The target is an HTH merR-type domain-containing protein.

Target sequence: MTADRPLSDRLDDDDYPAYTMGRAAEMIGTTPGFLRALGEARLITPLRSEGGHRRYSRYQLRIAARARELVDQGTPVEAACRIVILEDQLEEAQRLNERYRSAAGNGDRAH

Starting binder sequence: EEFEKIAERWVKKRGGFNEAELKVEVKIAKEEIAKALNKKEREELIRLMEEAAKRRRGKNYRLIRRLLRQ

Predicted structure:
């Protein structure tokens, strides 16, 4: 009965705030303190549940995991956050470019 | 059935993710699948995800298969 959302959406809904801080830290293999540091650096602003607990979306887990990896490699937390933001922006720009190229290529072939 | 479409979409979207992101995504997917599906359906969907990754070329898709098998 709790599966009222389609499984495909639950697998791909980046914005649904499904994870507590403890669970998010476990999923990434890090600590709650690290997740708090990302919030203090304004990379991640989780929503709060009725109980006051932080809730993290899947997108936020992905971003945190990437930031953790950079910090492990020696990147200061603040710089890691900027890198992750830029990587996310680049990925979005690449997705848009791919859509435009597909549309343009289809149009050119129609000649 | 819808499982083939779910598996294909999930795998295709993650071809551009790095290793840290893929580890998180596979862990999330397994948990959501376990919540939504019985054992037989879960095993079938995961198998279809592995097959979808197998049909694709690239280091990330090989990593996805490896992570799914764990």
């Amino acid at each position: 009965m709790t599966a009222d959302r389609p499984l495909s959406d639950r697998l791909d809904d980046d914005d649904y705030p499904a994870y507590t801080m403890g669970r998010a830290a476990e999923m990434i293999g890090t600590t709650p303190g690290f997740l708090r540091a990302l919030g203090e650096a304004r990379l991640i602003t989780p929503l709060r549940s009725e109980g006051g607990h932080r809730r993290y979306s899947r997108y936020q887990l992905r971003i945190a995991a990437r930031a953790r990896e950079l910090v492990d490699q020696g990147t200061p937390v603040e710089a890691a956050c900027r890198i992750v933001i830029l990587e996310d922006q680049l990925e979005e720009a690449q997705r848009l470019n791919e859509r435009y190229r597909s549309a343009a290529g289809n149009g050119d072939r129609a000649h | 059935e819808e499982f083939e479409k779910i598996a294909e979409r999930w795998v295709k979207k993650r071809g551009g993710f790095n290793e840290a992101e893929l580890k998180v995504e596979v862990k999330i997917a397994k948990e959501e699948i376990a919540k939504a599906l019985n054992k037989k359906e879960r095993e079938e969907l995961i198998r279809l995800m592995e097959e979808a990754a197998k049909r694709r070329r690239g280091k990330n898709y090989r990593l996805i298969r490896r992570l799914l098998r764990q």

All structures and outcomes described here come from computation, not from binding measurements.

## Mutant 1: E25Q/I28Y

The binder edits E25Q/I28Y decrease predicted affinity. In the starting design, which serves as the baseline, both positions lie on helix 2: E25 forms salt bridges with target R58 and R62, while I28 rests against target Y19, M27 and R58. Glutamine removes the charge and tyrosine adds bulk. Either could be responsible, and the mutant cannot be placed reliably on the target.

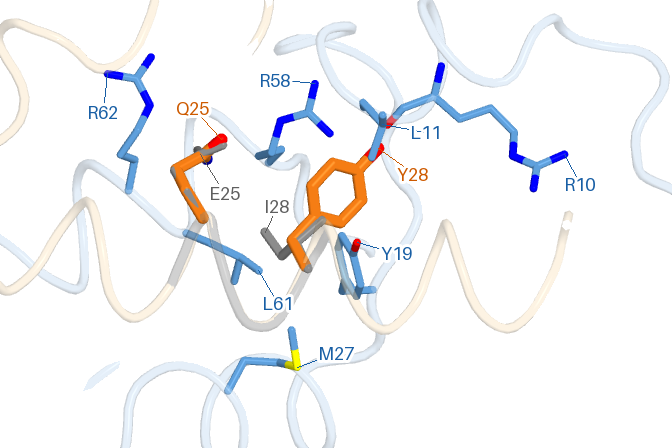
E25Q/I28Y overlaid on the baseline pose, with old side chains gray, new ones orange and target residues, including Y19, M27, R58 and R62, blue. Here and below, any dashes link polar atoms that lie close in one sampled model; the description keeps to bonds found in a majority of the models.

## Mutant 2: I28A

With I28A alone, the modelled interaction gets much weaker. Alanine probably cannot fill the space that isoleucine occupies against target Y19, M27 and R58, although the mutant's binding geometry is too uncertain to confirm this.

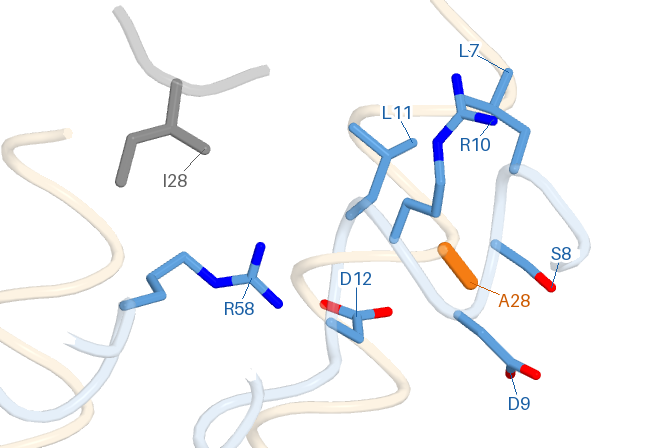
I28A overlaid on the baseline pose, with target R10, L11 and R58.

## Mutant 3: E25Q/I33M

Predicted affinity decreases for E25Q/I33M. Binder I33, on helix 2, only grazes target L7 and L11, so the loss of E25's charge beside the two target arginines is the likelier cause. The edits are not separated, however, and no dependable complex emerges.

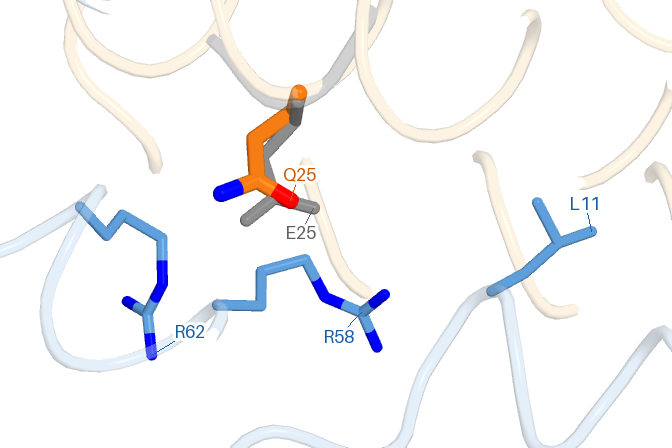
E25Q overlaid on the baseline pose, with target L11, R58 and R62.

## Mutant 4: V24S

V24S greatly weakens the modelled interaction. The valine, on helix 2, sits against the hydrophobic target residues I28 and L61. Serine's contacts are unresolved, but a smaller, polar side chain would cover this patch poorly and be costly to bury.

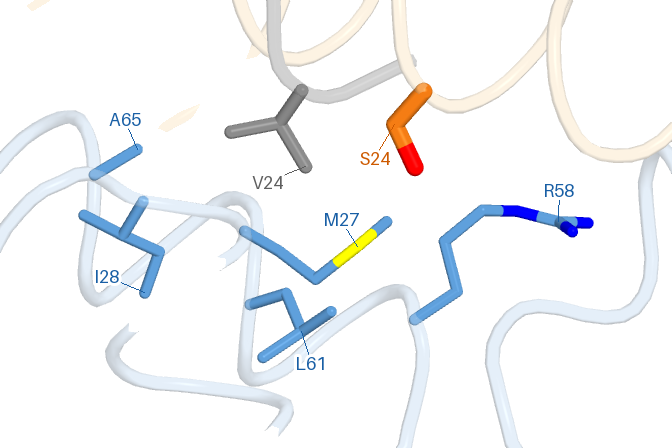
V24S overlaid on the baseline pose, with target M27, I28 and L61.

## Mutant 5: I6F/A20T

I6F/A20T brings a large decrease in predicted affinity. Binder I6, on helix 1, meets target S8, and binder A20, on helix 2, meets target E69. Both replacements are larger and may crowd these contacts, but the mutant's placement is uncertain and neither edit can be singled out.

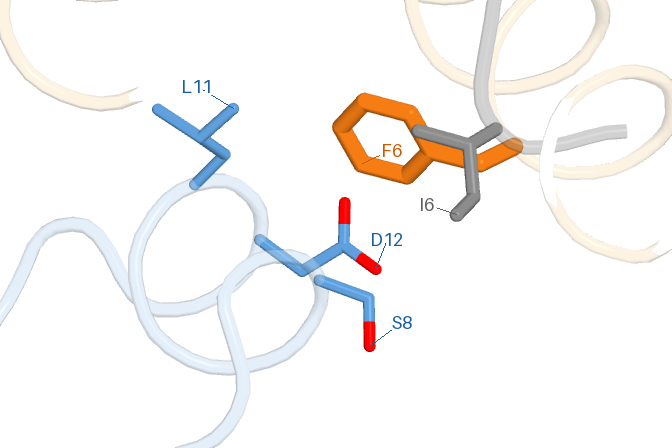
I6F with target S8, L11 and D12.

## Mutant 6: K13H/E25M

The modelled interaction becomes far weaker with K13H/E25M. Binder K13, on helix 1, only brushes target D12 and D14. Methionine at position 25 offers a long side chain but no charge to pair with target R58 and R62. That loss is a plausible cause, though the new contacts are unknown and histidine may contribute.

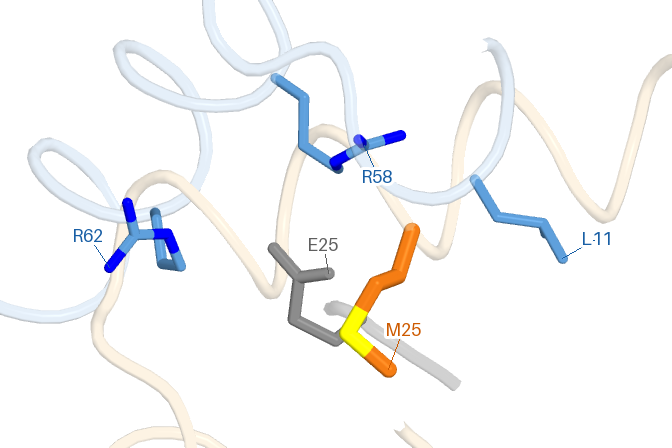
E25M overlaid on the baseline pose, with target L11, R58 and R62.

## Mutant 7: E25D/A29F

E25D/A29F lowers predicted affinity. Aspartate keeps the negative charge but may be too short to engage both target arginines. Phenylalanine puts a large ring on helix 2 where alanine only just reaches target L11. No reliable bound structure is available to distinguish lost reach from crowding.

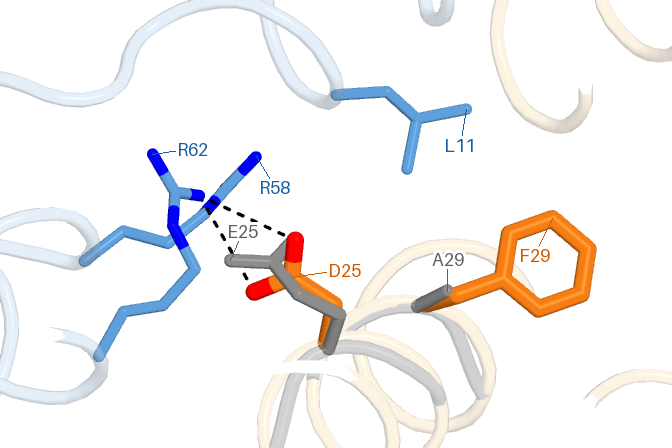
E25D/A29F with target L11, R58 and R62.

## Mutant 8: I28A/A36G

I28A/A36G greatly increases predicted affinity, and both edits enter the baseline. Binder A28 keeps contact with target R58 but gives up Y19 and M27. Further along helix 2, A36 lightly touches target L7 and R10, whereas G36 grazes only R10. Elsewhere, binder E32 gains packing against target R10, and binder R14 loses its salt bridge to target D12.

Since I28A alone is strongly unfavorable, A36G accounts for the reversal in this background. Glycine may let the end of the helix settle differently, but its effect without I28A is untested.

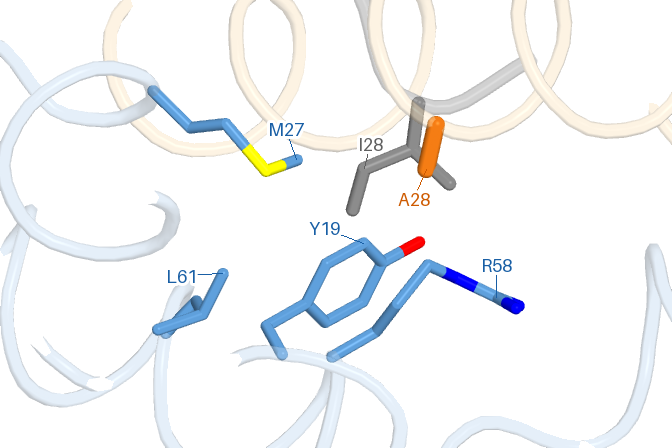
I28A with target Y19, M27, R58 and L61.

## Mutant 9: V24I/R65L

Against the new baseline, V24I/R65L makes the modelled interaction much weaker. Binder V24 lies against target L61, while binder R65, on helix 4, has no persistent target contact. Isoleucine could crowd the interface, or leucine could disturb the binder's own fold; the mutant's uncertain placement leaves both possibilities open.

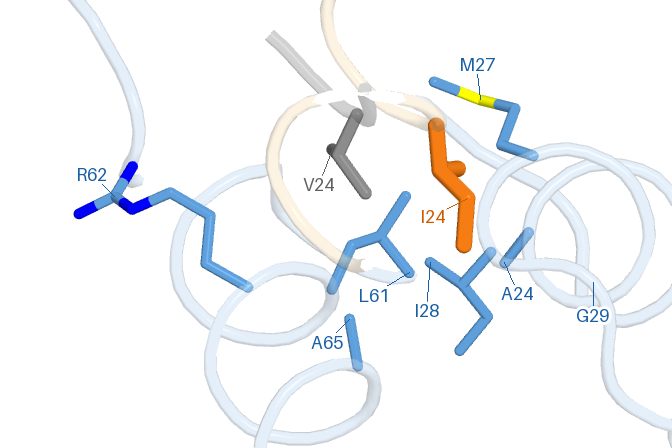
V24I overlaid on the baseline pose, with target M27, I28 and L61.

## Mutant 10: V24I

V24I alone leaves predicted affinity essentially unchanged, and the baseline stays as it is. Isoleucine meets target L61 as valine does, while binder A20 loses contact with target A65. The extra carbon is thus tolerated, which implicates R65L in the preceding decrease, for reasons the interface contacts do not reveal.

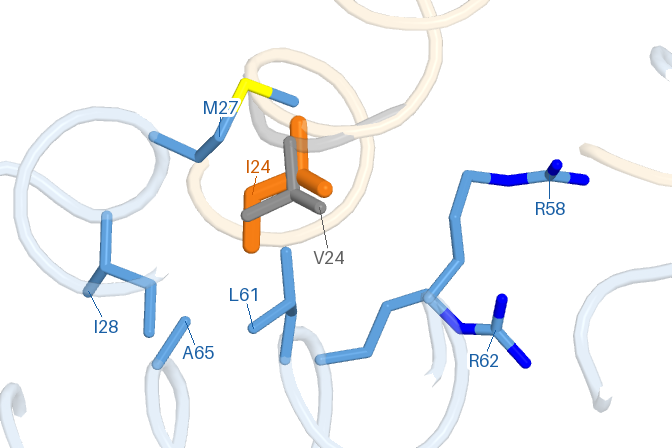
V24I with target I28, L61 and A65.

## Mutant 11: A20Y/N38D

Predicted affinity falls sharply with A20Y/N38D. In the baseline, binder A20 fits against target A65 and E69, and the binder's loop residue N38 makes no lasting target contact. Tyrosine may be too large for the alanine site, although the new arrangement is unresolved and an effect of aspartate cannot be excluded.

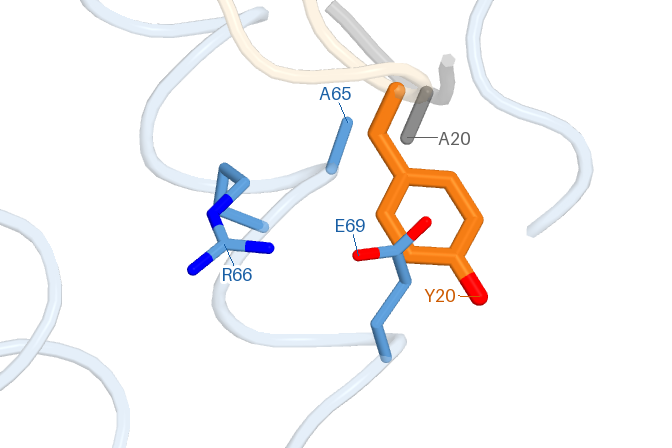
A20Y overlaid on the baseline pose, with target A65, R66 and E69.

## Mutant 12: K13N/V24I

The modelled interaction gets stronger with K13N/V24I, and both edits are carried forward. Binder I24 again lies against target L61, and binder A20 again loses target A65. Asparagine at position 13 gives up lysine's marginal contact with target D12. Because V24I alone is neutral, the gain points to K13N, at least alongside isoleucine, though the contacts do not explain it.

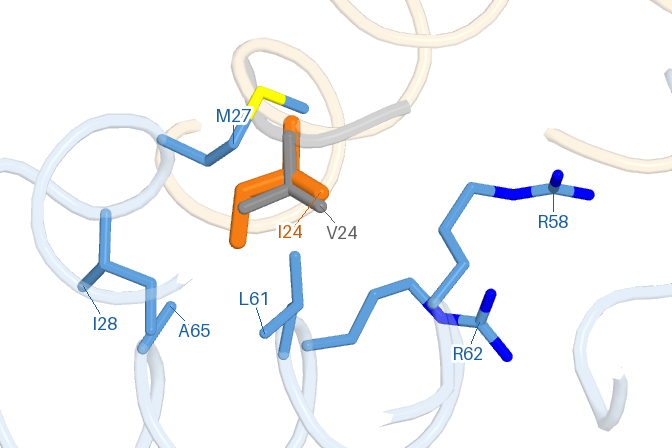
V24I with target M27, I28, L61 and A65.

## Mutant 13: K5E

K5E increases predicted affinity and joins the baseline. Neither lysine nor glutamate at this helix 1 position holds a contact with the target, but binder R9 now packs against its salt-bridge partner, target D12. A glutamate one helical turn away might help orient that arginine, making the benefit indirect.

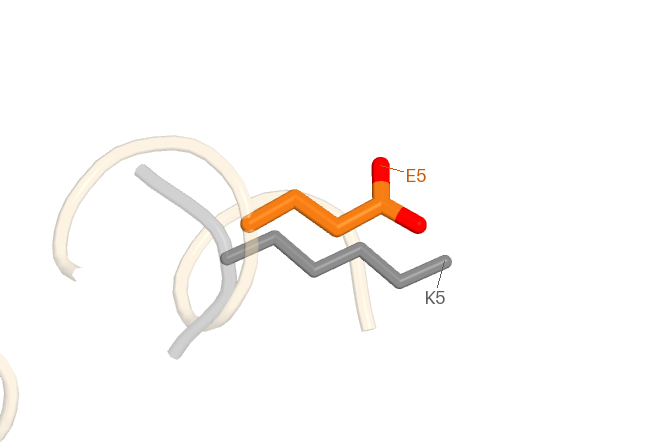
K5E, with no target residue near enough to be drawn.

## Mutant 14: L45N

With L45N, predicted affinity decreases steeply. Binder L45, on helix 3, makes only glancing contact with target L7 and L11, and the mutant has no well-defined position on the target. So large an effect from so marginal a contact suggests that leucine supports the binder's hydrophobic core, a role that polar asparagine would fill poorly.

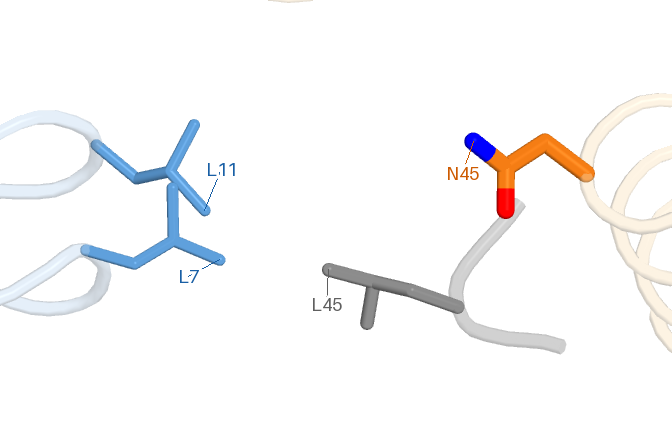
L45N overlaid on the baseline pose, with target L7 and L11.

## Mutant 15: I6D/N18E

I6D/N18E leaves the modelled interaction far weaker. In the baseline, binder I6 rests on target S8, and the binder's loop residue N18 hydrogen-bonds to target E69. Aspartate removes nonpolar surface, while glutamate would place one negative charge beside another. Both are plausible penalties, but the mutant's own contacts cannot be assigned.

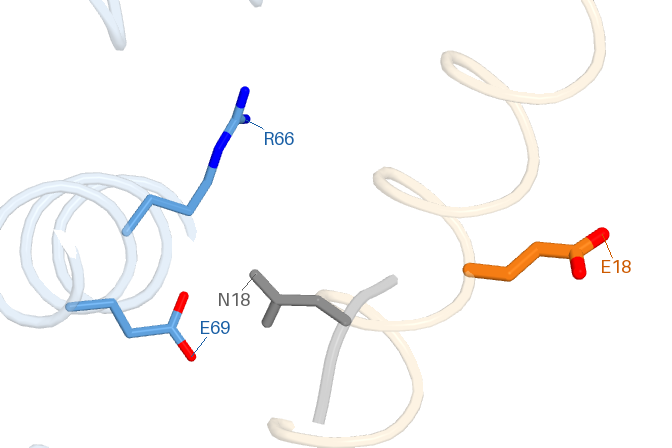
N18E overlaid on the baseline pose, with target R66 and E69.

## Mutant 16: E25K/A29S

A large decrease in predicted affinity follows E25K/A29S. Lysine reverses the charge facing target R58 and R62, presumably turning attraction into repulsion, and serine adds a polar group near target L11. The complex is not reliably modelled, but the result agrees with every other mutant that replaces E25.

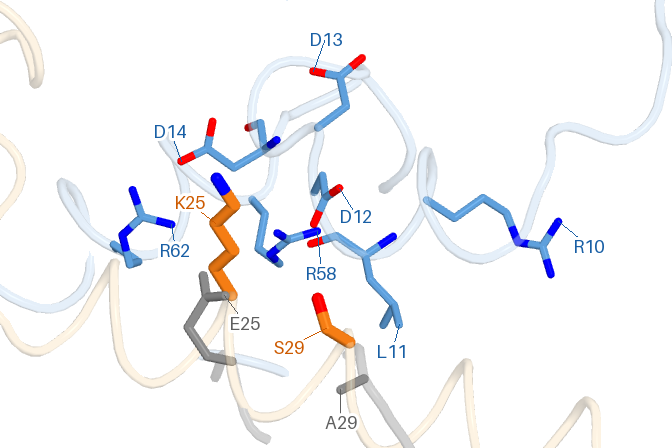
E25K/A29S overlaid on the baseline pose, with target L11, R58 and R62.

## Mutant 17: R9I/N18D

R9I/N18D greatly weakens the modelled interaction. Isoleucine cannot reproduce binder R9's salt bridge to target D12, and aspartate lacks the amide with which binder N18 can donate a hydrogen bond to target E69. With both edits made together and the bound geometry uncertain, their contributions remain unseparated.

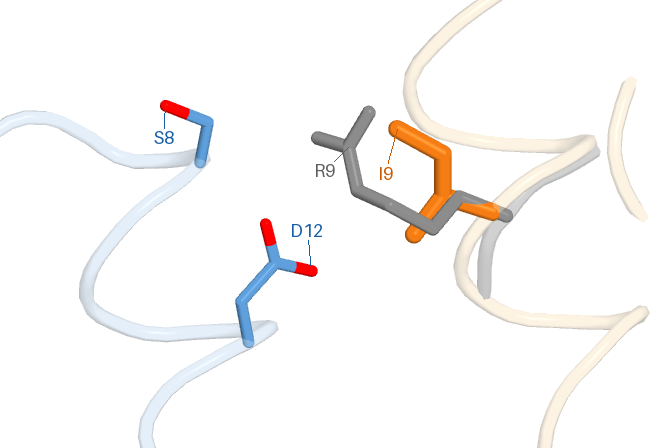
R9I overlaid on the baseline pose, with target S8 and D12.

## The final design and the target's preferences

The best design overall carries K5E/K13N/V24I/I28A/A36G. Its interface is modelled with confidence, and its predicted affinity is much higher than that of the starting binder.

Final binder sequence: EEFEEIAERWVKNRGGFNEAELKIEVKAAKEEIAKGLNKKEREELIRLMEEAAKRRRGKNYRLIRRLLRQ

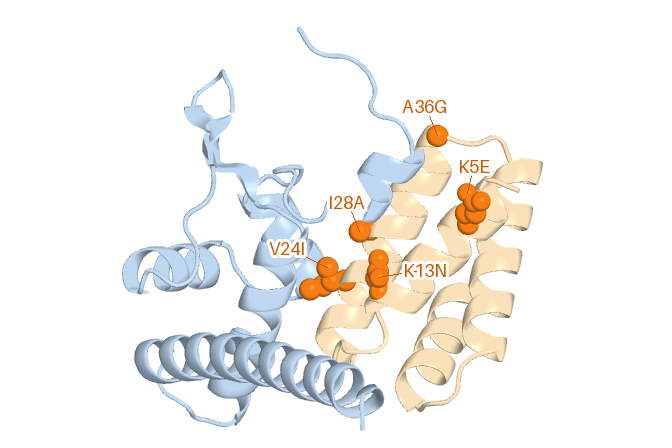
The whole final complex, with the target pale blue, the binder pale orange and side chains that differ from the start as orange spheres.

The predictions favor a binder whose helix 2 presents acidic side chains to the target's arginines. Binder E25 pairs with target R58 and R62, and binder E21, E31 and E32 pair with target R66, R23 and R10, respectively. Every mutant replacing E25 fares worse, although each carries a second edit. The target's acidic residues are met by a cation and a neutral amide: binder R9 at target D12, and binder N18 at target E69.

Among nonpolar contacts, the models favor valine or isoleucine at binder position 24, against target L61, and leucine at position 45. Binder I6, W10, F17 and L37 supply further packing against target S8, L11, R62 and L7, respectively. Alanine at binder position 28 is favored only in the company of G36, while E5 and N13 appear to help indirectly.

The predictions argue most directly against polar replacements such as serine at binder position 24 or asparagine at 45, and against leucine at 65 alongside I24. On the weaker evidence of paired edits, they also discourage added bulk at position 20, an acid at 18, and the loss of either R9 or E25.